The target was an acylphosphatase from Psychrosphaera.

Target sequence: MKTYKYIVTGKVQGVWFRKNTKQIATQLGMTGYANNLVTGQVKVMATGTDEQHKELKAFLHVGSENAEVQTVDTEEMPQTSFEDFTTG

Starting antibody Fv, numbered sequentially along each chain: VH: EVKLVESGGGLVQPGGSRKLSCAASGFTFSNYNMAWVRQAPGKGPEWVAFIKSDGSEKYYADTVTGRFTISRENAKNTLYLEMSSLRSEDTAMYYCARPLLGESPHRFIYYWGQGTSVTVSS VL: DVVMTQTPLSLPVSLGDQASISCRSSQSLVHSNGNTFLHWYLQKPGQSPKLLIYKVSVLQSGVPDRFSGSGSGTDFTLKISRVEAEDLGVYFCSQSLSYPQTFGGGTKLEIK

Modelled complex:
């Protein structure tokens, strides 16, 4: 189990991106959160297996129907336990 | 680890029938839409059939409509392809295919199974 | 259905060469949200296809950075900066803008 931070840049706020990320991450079996940043980006923190992270990252690049994702900056973080997957 | 293992292929005469199976493991099968994709020798892959995660909707390529039926048993983690009225142009490697998770119309095949060979020959 | 056309059909190379594979779609792969749904798969000898690049230029995890993808609209290119033996096989481009996903006919990368 590893924890990664994903900073998602693009048209990603106000387009249901966080809601879709929560749905996908939960279905994958991951825990963490997806939060809007004041910069217009979305910060995603997720804990899961390497395979779960590969699929989550592919989803983050595809995005929700109206999202336009330019970049997904990925950084490994100290392993962190979360109760569930939330949005903020 | 994700595994998709197809079985049920082999040699069959034109007009014959076959039922392919795909055993899925390493993921929550009932969350994923699934597909069958085939690849004729020396050719690119061709989508054949698609089924929603709950089995509620099924879609087929025009080349197989009316002859092939996709189905799934979520309790057994198994995907099926029933093929009838087989033709020589159905000769291919048949792959169980798992699209990217979610309901986006833009999801693409993310994992491919090992494949099972079907040869239709007189 | 969206038709995907690849060139060349066969690309003989020496190890260490640069390689370039072209893919053309019968319609634009750009979604109204600005995303371009063009992907590449590699099928090594005796194996099933595996995802290599998605959304034109995003490398799947574990894919070396000698691979790159580019292009826009209907014209796309896969490049390998220095071909290694593990890169040999058949490359397929594919689109997922319009259902169903469709694939090119493939380009076989092989030793001269």
């Amino acid at each position: 189990m590893k924890t990664y931070k994903y900073i998602v840049t693009g048209k990603v706020q106000g387009v249901w991106f966080r809601k879709n990320t929560k749905q996908i991450a939960t279905q994958l079996g991951m825990t963490g959160y997806a939060n809007n940043l004041v910069t217009g980006q979305v910060k995603v923190m997720a804990t899961g297996t390497d395979e779960q992270h590969k699929e989550l990252k592919a989803f983050l690049h595809v995005g929700s129907e109206n999202a336009e994702v330019q970049t997904v900056d990925t950084e490994e973080m100290p392993q962190t336990s979360f109760e569930d997957f939330t949005t903020g | 680890e994700v595994k998709l293992v197809e079985s049920g292929g082999g040699l069959v005469q034109p007009g014959g029938s076959r039922k392919l199976s795909c055993a899925a493991s390493g993921f929550t099968f009932s969350n994923y839409n699934m597909a069958w994709v085939r690849q004729a020798p020396g050719k690119g892959p061709e989508w054949v059939a698609f089924i929603k995660s709950d089995g509620s909707e099924k879609y087929y390529a025009d080349t197989v409509t009316g002859r092939f039926t996709i189905s799934r048993e979520n309790a057994k983690n198994t995907l099926y392809l029933e093929m009838s009225s087989l033709r020589s142009e159905d000769t291919a490697m048949y792959y169980c295919a798992r699209p990217l998770l979610g309901e986006s119309p833009h999801r693409f095949i993310y994992y491919w199974g090992q494949g099972t060979s079907v040869t239709v020959s007189s | 259905d969206v038709v995907m056309t690849q060139t060349p059909l066969s690309l003989p190379v020496s190890l260490g060469d640069q390689a370039s594979i072209s893919c053309r779609s019968s319609q634009s792969l750009v979604h109204s949200n600005g995303n371009t749904f063009l992907h590449w798969y590699l099928q090594k000898p005796g194996q099933s296809p595996k995802l290599l690049i998605y959304k034109v230029s995003v490398l799947q995890s574990g894919v070396p950075d000698r691979f790159s993808g580019s292009g826009s609209g209907t014209d796309f290119t896969l490049k390998i900066s220095r071909v290694e033996a593990e890169d040999l096989g058949v490359y397929f481009c594919s689109q997922s803008l319009s259902y169903p996903q469709t694939f090119g006919g493939g380009t076989k990368l092989e030793i001269k």

Structures and effects alike were computed rather than measured, each effect coming from a comparison of predicted interfaces.

## Heavy Y110→F

The first mutant carried heavy Y110→F, in CDR-H3, and ranked higher than the starting design. The tyrosine had hydrogen-bonded to the backbone of target K54 and packed against E55. Phenylalanine gave up that bond but lay against target K54, E55 and A58, suggesting that this helical surface suited a plain ring better than one tethered by a hydroxyl. This mutant became the incumbent.

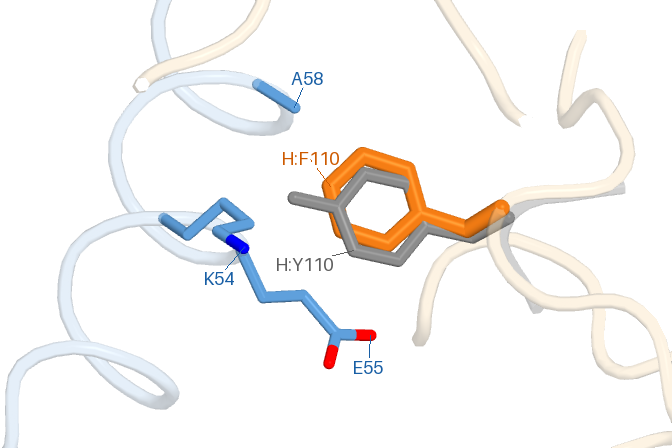
Heavy Y110→F beside target K54, E55 and A58, with the old side chain in gray, the new one in orange and target residues in blue. Each close-up shows one of several predicted models, with close polar atoms joined by dashes; some don't hold up in repeat predictions, and the text doesn't count them.

## Heavy F110→K

Heavy F110→K, at the same position, ranked far lower than the incumbent. The ring had covered target K54, E55 and A58, whereas the lysine mutant could not be placed on the target with confidence. Although E55 offered an opposite charge, a flexible, charged chain was probably a poor substitute for a flat nonpolar face.

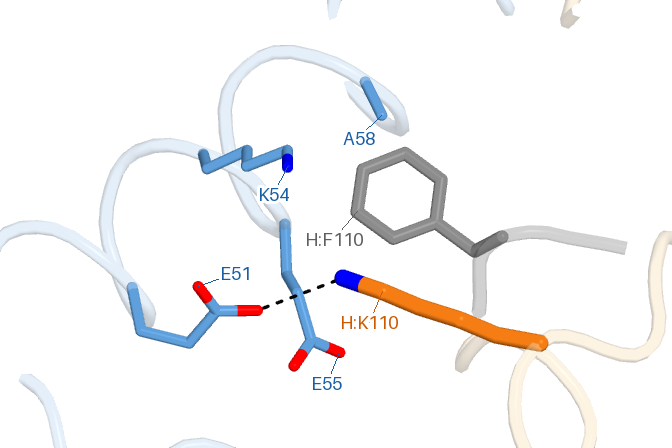
Heavy F110→K with target E51, K54, E55 and A58.

## Heavy N31→L

In CDR-H1, heavy N31→L was predicted to be beneficial. Asparagine had formed a hydrogen bond to the backbone of target Q27, and leucine packed against that helical residue instead. An exposed hydrogen bond competes with water, so nonpolar contact may have been worth more here. The edit was carried forward alongside heavy F110.

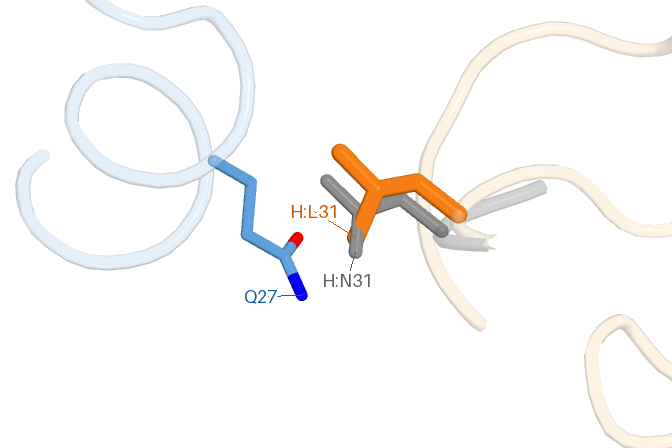
Heavy N31→L next to target Q27.

## Heavy L31→A and light Y54→M

The next mutant combined heavy L31→A with the framework edit light Y54→M, and the predicted effect was strongly negative. Alanine had no stable contact where leucine had met target Q27, although heavy L101 now reached that residue. Methionine retained the tyrosine's contacts with target A58 and H61. Elsewhere, light N35 lost its bond to the target V69 backbone, and light Q60 left target K54. The cost could not be assigned to either edit, and neither was kept.

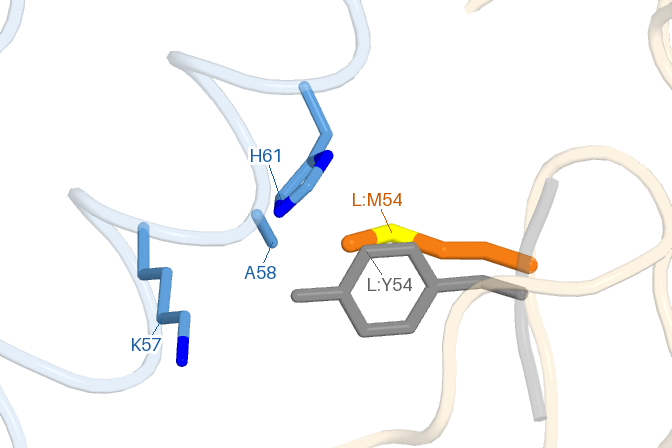
Light Y54→M, one of the paired edits, with target K57, A58 and H61.

## Light N35→I

Light N35→I, in CDR-L1, ranked far below the incumbent. The asparagine had hydrogen-bonded to the backbone of target A67 and V69, where a loop runs into a strand, and had packed against E68. Isoleucine rested on E68 and V69 but could make no such bonds. Light N33 also lost its bond to the target E65 backbone and its contact with A67, while heavy V2 left target E51. This stretch of backbone appeared to need a polar partner.

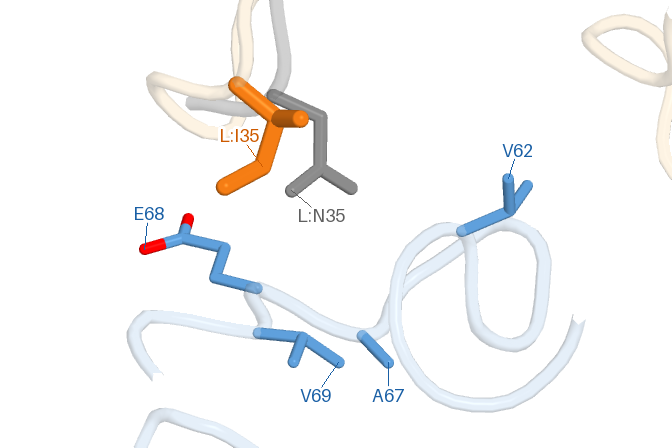
Light N35→I among target V62, A67, E68 and V69.

## Heavy F110→Y

With heavy L31 now present, the reversion heavy F110→Y was predicted to be strongly deleterious. Tyrosine recovered its bond to the target K54 backbone and stayed against E55, but no longer packed on K54 or A58. Contacts also disappeared between heavy V2 and target E51, light N35 and target V69, and light Q60 and target K54. The hydroxyl may have shifted how the whole Fv sat, and phenylalanine was retained.

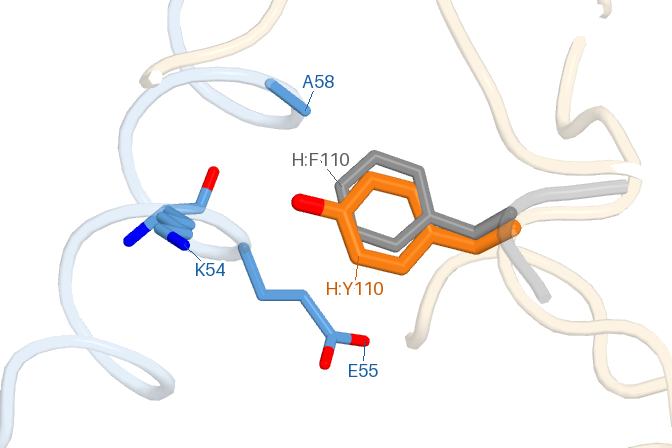
Heavy F110→Y against target K54, E55 and A58.

## Heavy H106→W

The CDR-H3 edit heavy H106→W was predicted to be neutral. Histidine had only grazed target E65, whereas tryptophan packed against this loop residue. Meanwhile, light N33 lost contact with target A67, and light N35 lost its bond to the V69 backbone. Any gain from the larger ring was perhaps small or offset, and the incumbent stood.

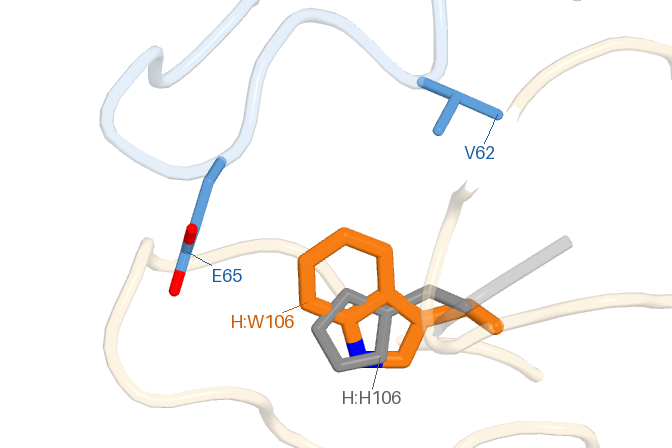
Heavy H106→W near target V62 and E65.

## Heavy S104→L

Heavy S104→L, in the same loop, ranked about level with the incumbent. Serine had made only marginal contact with target V62, and leucine reached the helical residue F59. Light N33 again let go of target A67, and light N35 of V69. A new hydrophobic contact was thus not enough to improve the prediction, and the edit was dropped.

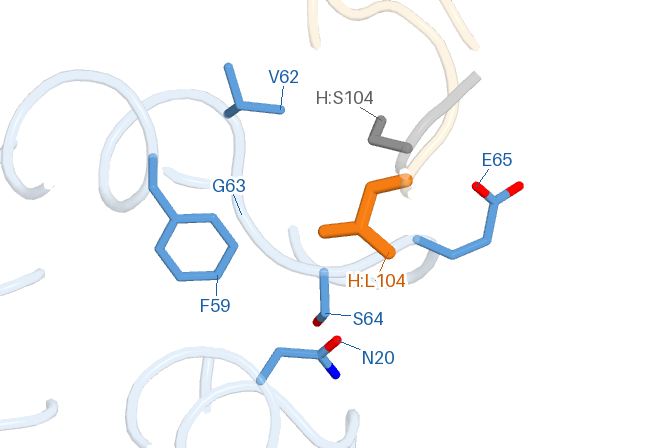
Heavy S104→L with surrounding target residues, including N20, F59, V62 and E65.

## Light H31→D

For light H31→D, in CDR-L1, the predicted effect was large and negative. The histidine had hydrogen-bonded to target E65, but no reliable binding arrangement emerged with aspartate. Repulsion was a plausible cause, since the edit replaced a hydrogen-bond donor with a negative charge beside a glutamate.

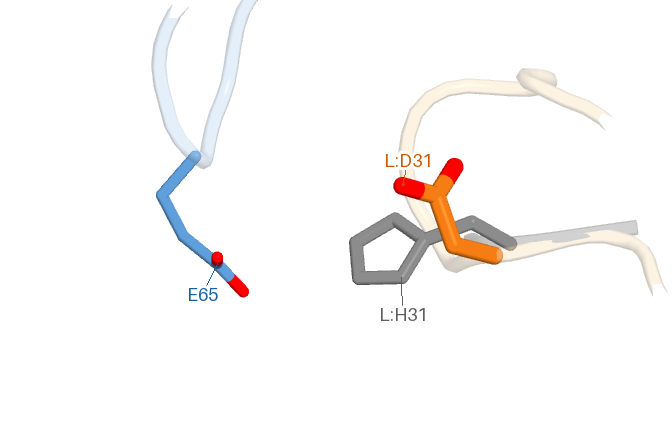
Light H31→D near target E65, with the mutant laid onto the earlier design's pose.

## Heavy S104→Y

Heavy S104→Y left the ranking essentially unchanged. In place of serine's faint contact with target V62, tyrosine packed against E65, while the light N33 contact with target A67 and the light N35 bond to V69 lapsed. Leucine and tyrosine had found different partners with the same outcome, which suggested that this position contributed little. Serine remained.

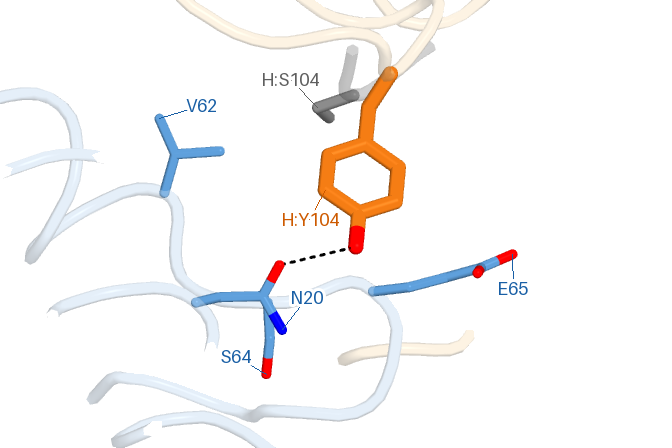
Heavy S104→Y with target N20, V62, S64 and E65.

## Heavy P105→I

At the adjacent CDR-H3 position, heavy P105→I was predicted to be neutral and was not adopted. Proline had just brushed target E65, and isoleucine made no lasting contact. Light N33 and N35 showed the same losses at target A67 and V69. Their recurrence among neutral mutants implied that these particular contacts were not decisive alone.

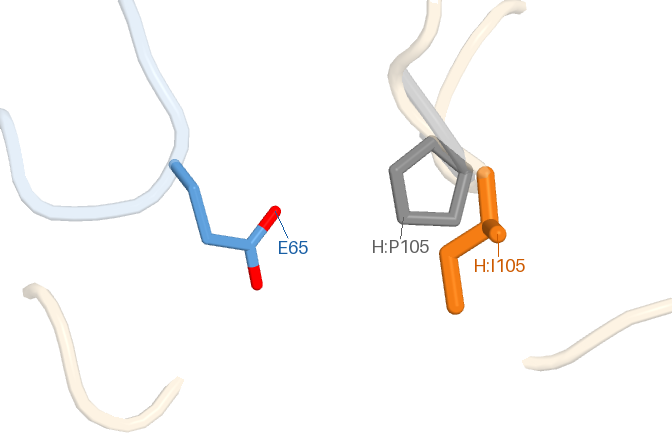
Heavy P105→I in the vicinity of target E65.

## Heavy L100→K

The mutant bearing heavy L100→K, in CDR-H3, ranked far lower than the incumbent. Leucine had packed against target E55 and A58, and with lysine the position of the Fv became uncertain. As at heavy 110, a nearby glutamate did not make lysine acceptable. The likely difficulty was burying a charge against the small nonpolar side chain of target A58.

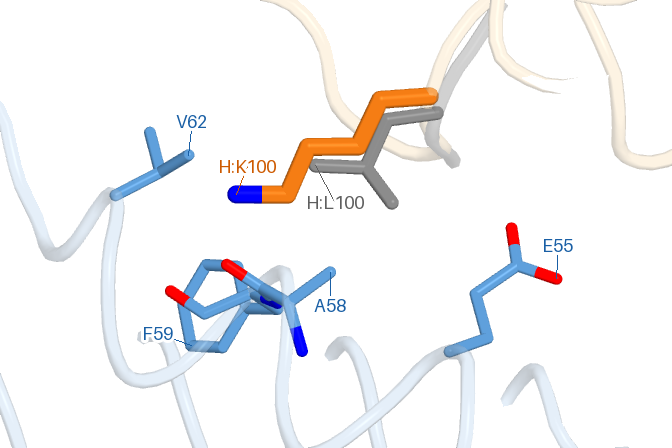
Heavy L100→K with target E55, A58, F59 and V62, the mutant laid onto the earlier design's pose.

## Heavy L101→A

Shortening the next residue, heavy L101→A, was predicted to be deleterious. Leucine had packed against target I24 and L28, whereas alanine reached only I24, though its backbone still bonded to target E55. Heavy L31 and Y32 gained contacts with target Q27, but heavy Y32 lost its hydrogen bond and packing with E55, and heavy V2 left target E51. The full leucine seemed necessary to fill this hydrophobic patch, and it was kept.

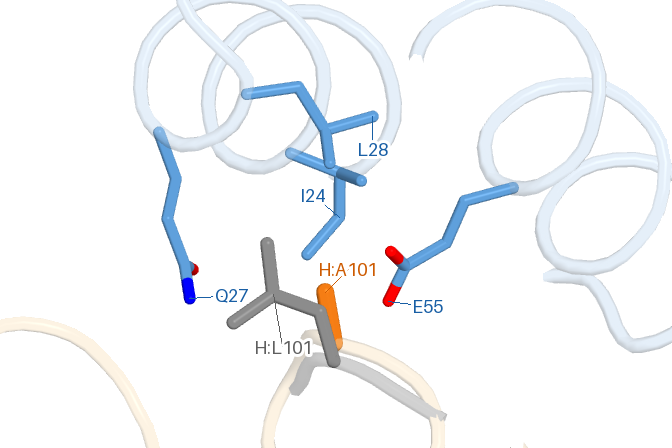
Heavy L101→A facing target I24, Q27, L28 and E55.

## Heavy F110→W and light F37→L

Heavy F110→W was paired with light F37→L, in CDR-L1, and the mutant ranked far lower. Heavy F110 had lain across target K54, E55 and A58, while light F37 had scarcely met target V62. With both replaced, the complex could not be modelled with confidence. Tryptophan may have been too bulky, or light F37 may have supported the neighbouring loops, but the paired edits could not distinguish these explanations.

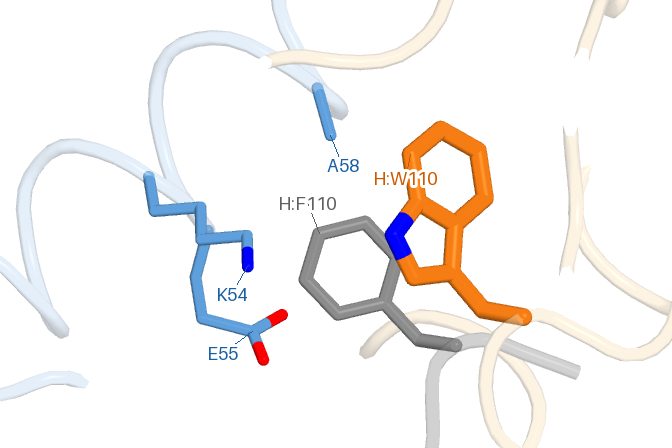
Heavy F110→W, one of the paired edits, beside target K54, E55 and A58.

## Heavy R107→L and light L97→V

Together, heavy R107→L in CDR-H3 and light L97→V in CDR-L3 had a positive predicted effect. Neither original residue had contacted the target consistently. Heavy L107 now grazed target V62, while light V97 remained without a partner. Heavy L101 gained packing against target Q27, and light N33 lost its backbone bond and packing at target A67. These changes did not clearly explain the gain, and neither edit could be credited separately. Both entered the incumbent.

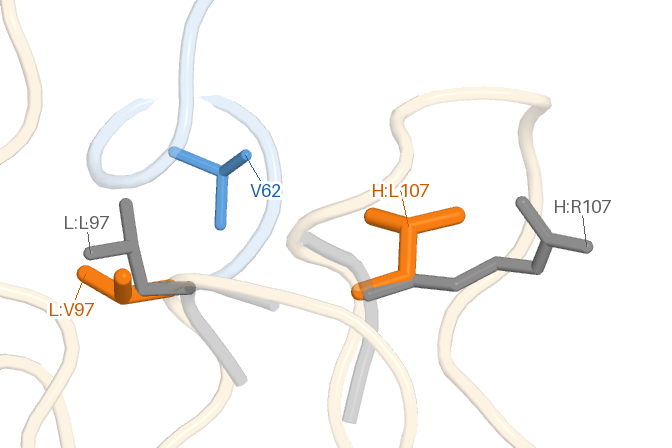
Heavy R107→L and light L97→V, shown with target V62.

## Light Y54→I

The framework edit light Y54→I ranked lower than the new incumbent. Isoleucine packed against target A58 and H61 just as tyrosine had, and heavy F108 gained contact with target V62, so the contacts alone did not account for the decline. A flat ring may have fitted against the helix and its histidine better than an aliphatic chain, a reading also compatible with the earlier methionine mutant. Tyrosine stayed.

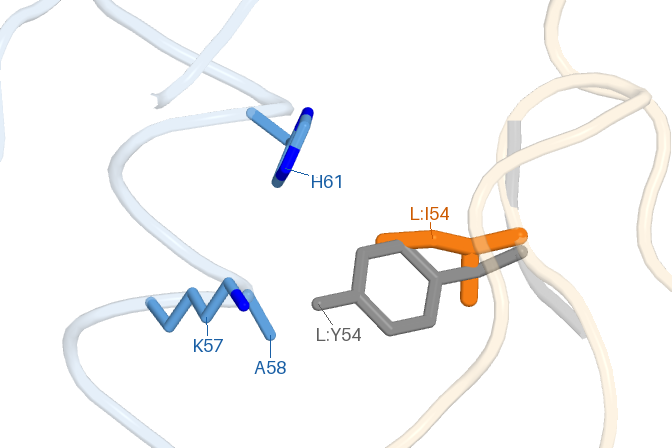
Light Y54→I alongside target K57, A58 and H61.

## Heavy F110→Y in the L107/V97 background

Repeated on the updated incumbent, heavy F110→Y was predicted to be deleterious, though less severely than before. Tyrosine again traded packing on target K54 and A58 for a bond to the K54 backbone, while remaining against E55. Heavy L107 settled more closely on target V62 without making up the difference. The preference for phenylalanine had therefore held in each background examined.

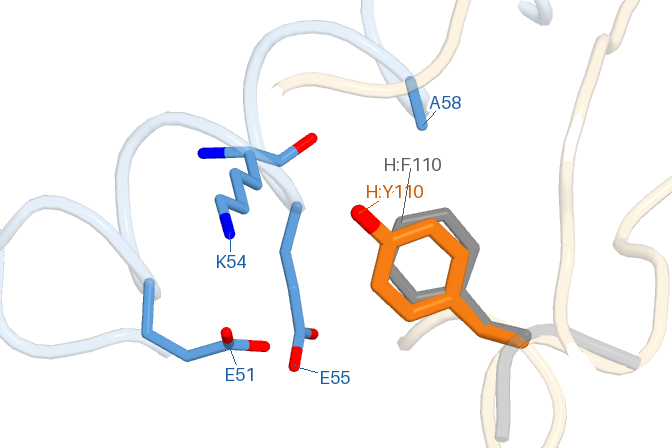
Heavy F110→Y with target E51, K54, E55 and A58.

## Heavy S104→P

Heavy S104→P ranked about the same as the incumbent and was not retained. Serine's slight contact with target V62 gave way to no persistent contact, and heavy L101 lost its packing against target Q27. That this position accepted proline as well as leucine and tyrosine supported a peripheral role.

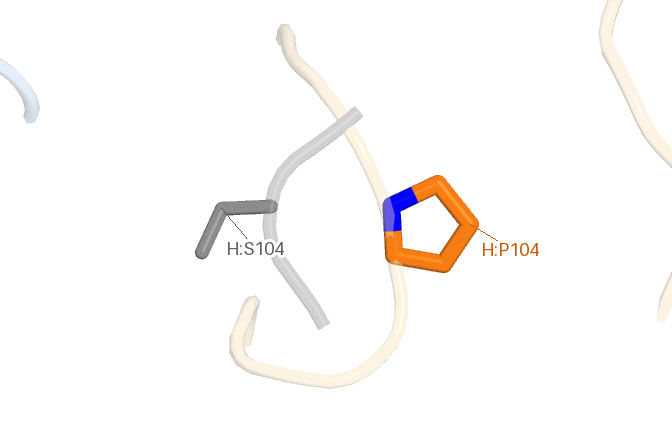
Heavy S104→P, with the old binder laid onto the new pose and no target residue close enough to be drawn.

## What the predictions favored

The best design carried heavy N31→L, R107→L and Y110→F together with light L97→V. It ranked far higher than the starting design, and its interface was predicted with confidence.

Final sequence: VH: EVKLVESGGGLVQPGGSRKLSCAASGFTFSLYNMAWVRQAPGKGPEWVAFIKSDGSEKYYADTVTGRFTISRENAKNTLYLEMSSLRSEDTAMYYCARPLLGESPHLFIFYWGQGTSVTVSS VL: DVVMTQTPLSLPVSLGDQASISCRSSQSLVHSNGNTFLHWYLQKPGQSPKLLIYKVSVLQSGVPDRFSGSGSGTDFTLKISRVEAEDLGVYFCSQSVSYPQTFGGGTKLEIK

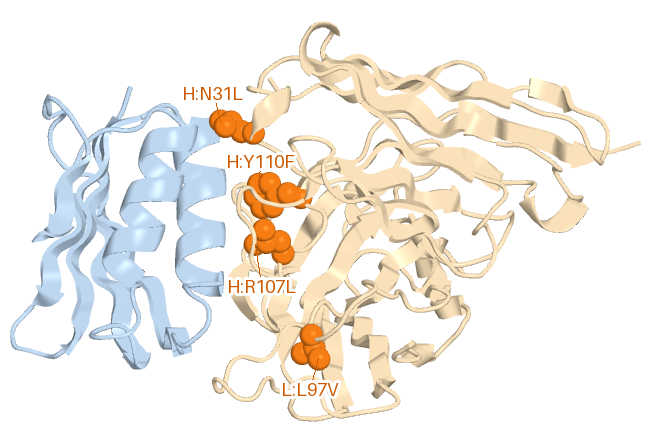
The whole final complex, with the target in pale blue, the binder in pale orange and side chains that differ from the start as orange spheres.

On the target's helices, the predictions favored well-fitted nonpolar side chains. These were phenylalanine at heavy 110 over target K54, E55 and A58, leucine at heavy 100 against A58, leucine at heavy 101 against I24, Q27 and L28, and leucine at heavy 31 against Q27. Light Y54, on target A58 and H61, was preferred to an aliphatic replacement.

Polar contacts surrounded this packing. Light N35 bonded to the backbone of target A67 and V69, where the predictions favored its amide over a hydrophobic side chain. Light N33 and K55 also bonded to target backbone, heavy Y32 and R98 engaged target E55, and heavy Y111 bonded to target E51, although none of these binder residues was varied.

The predictions argued against lysine at heavy 100 or 110, a hydroxyl on the heavy 110 ring, a shortened heavy 101, and an acid at light 31 near target E65. Edits at heavy 104 to 106 made little difference, so the predictions favored a close fit on the helices and hydrogen bonds to the adjoining backbone over added bulk at the periphery.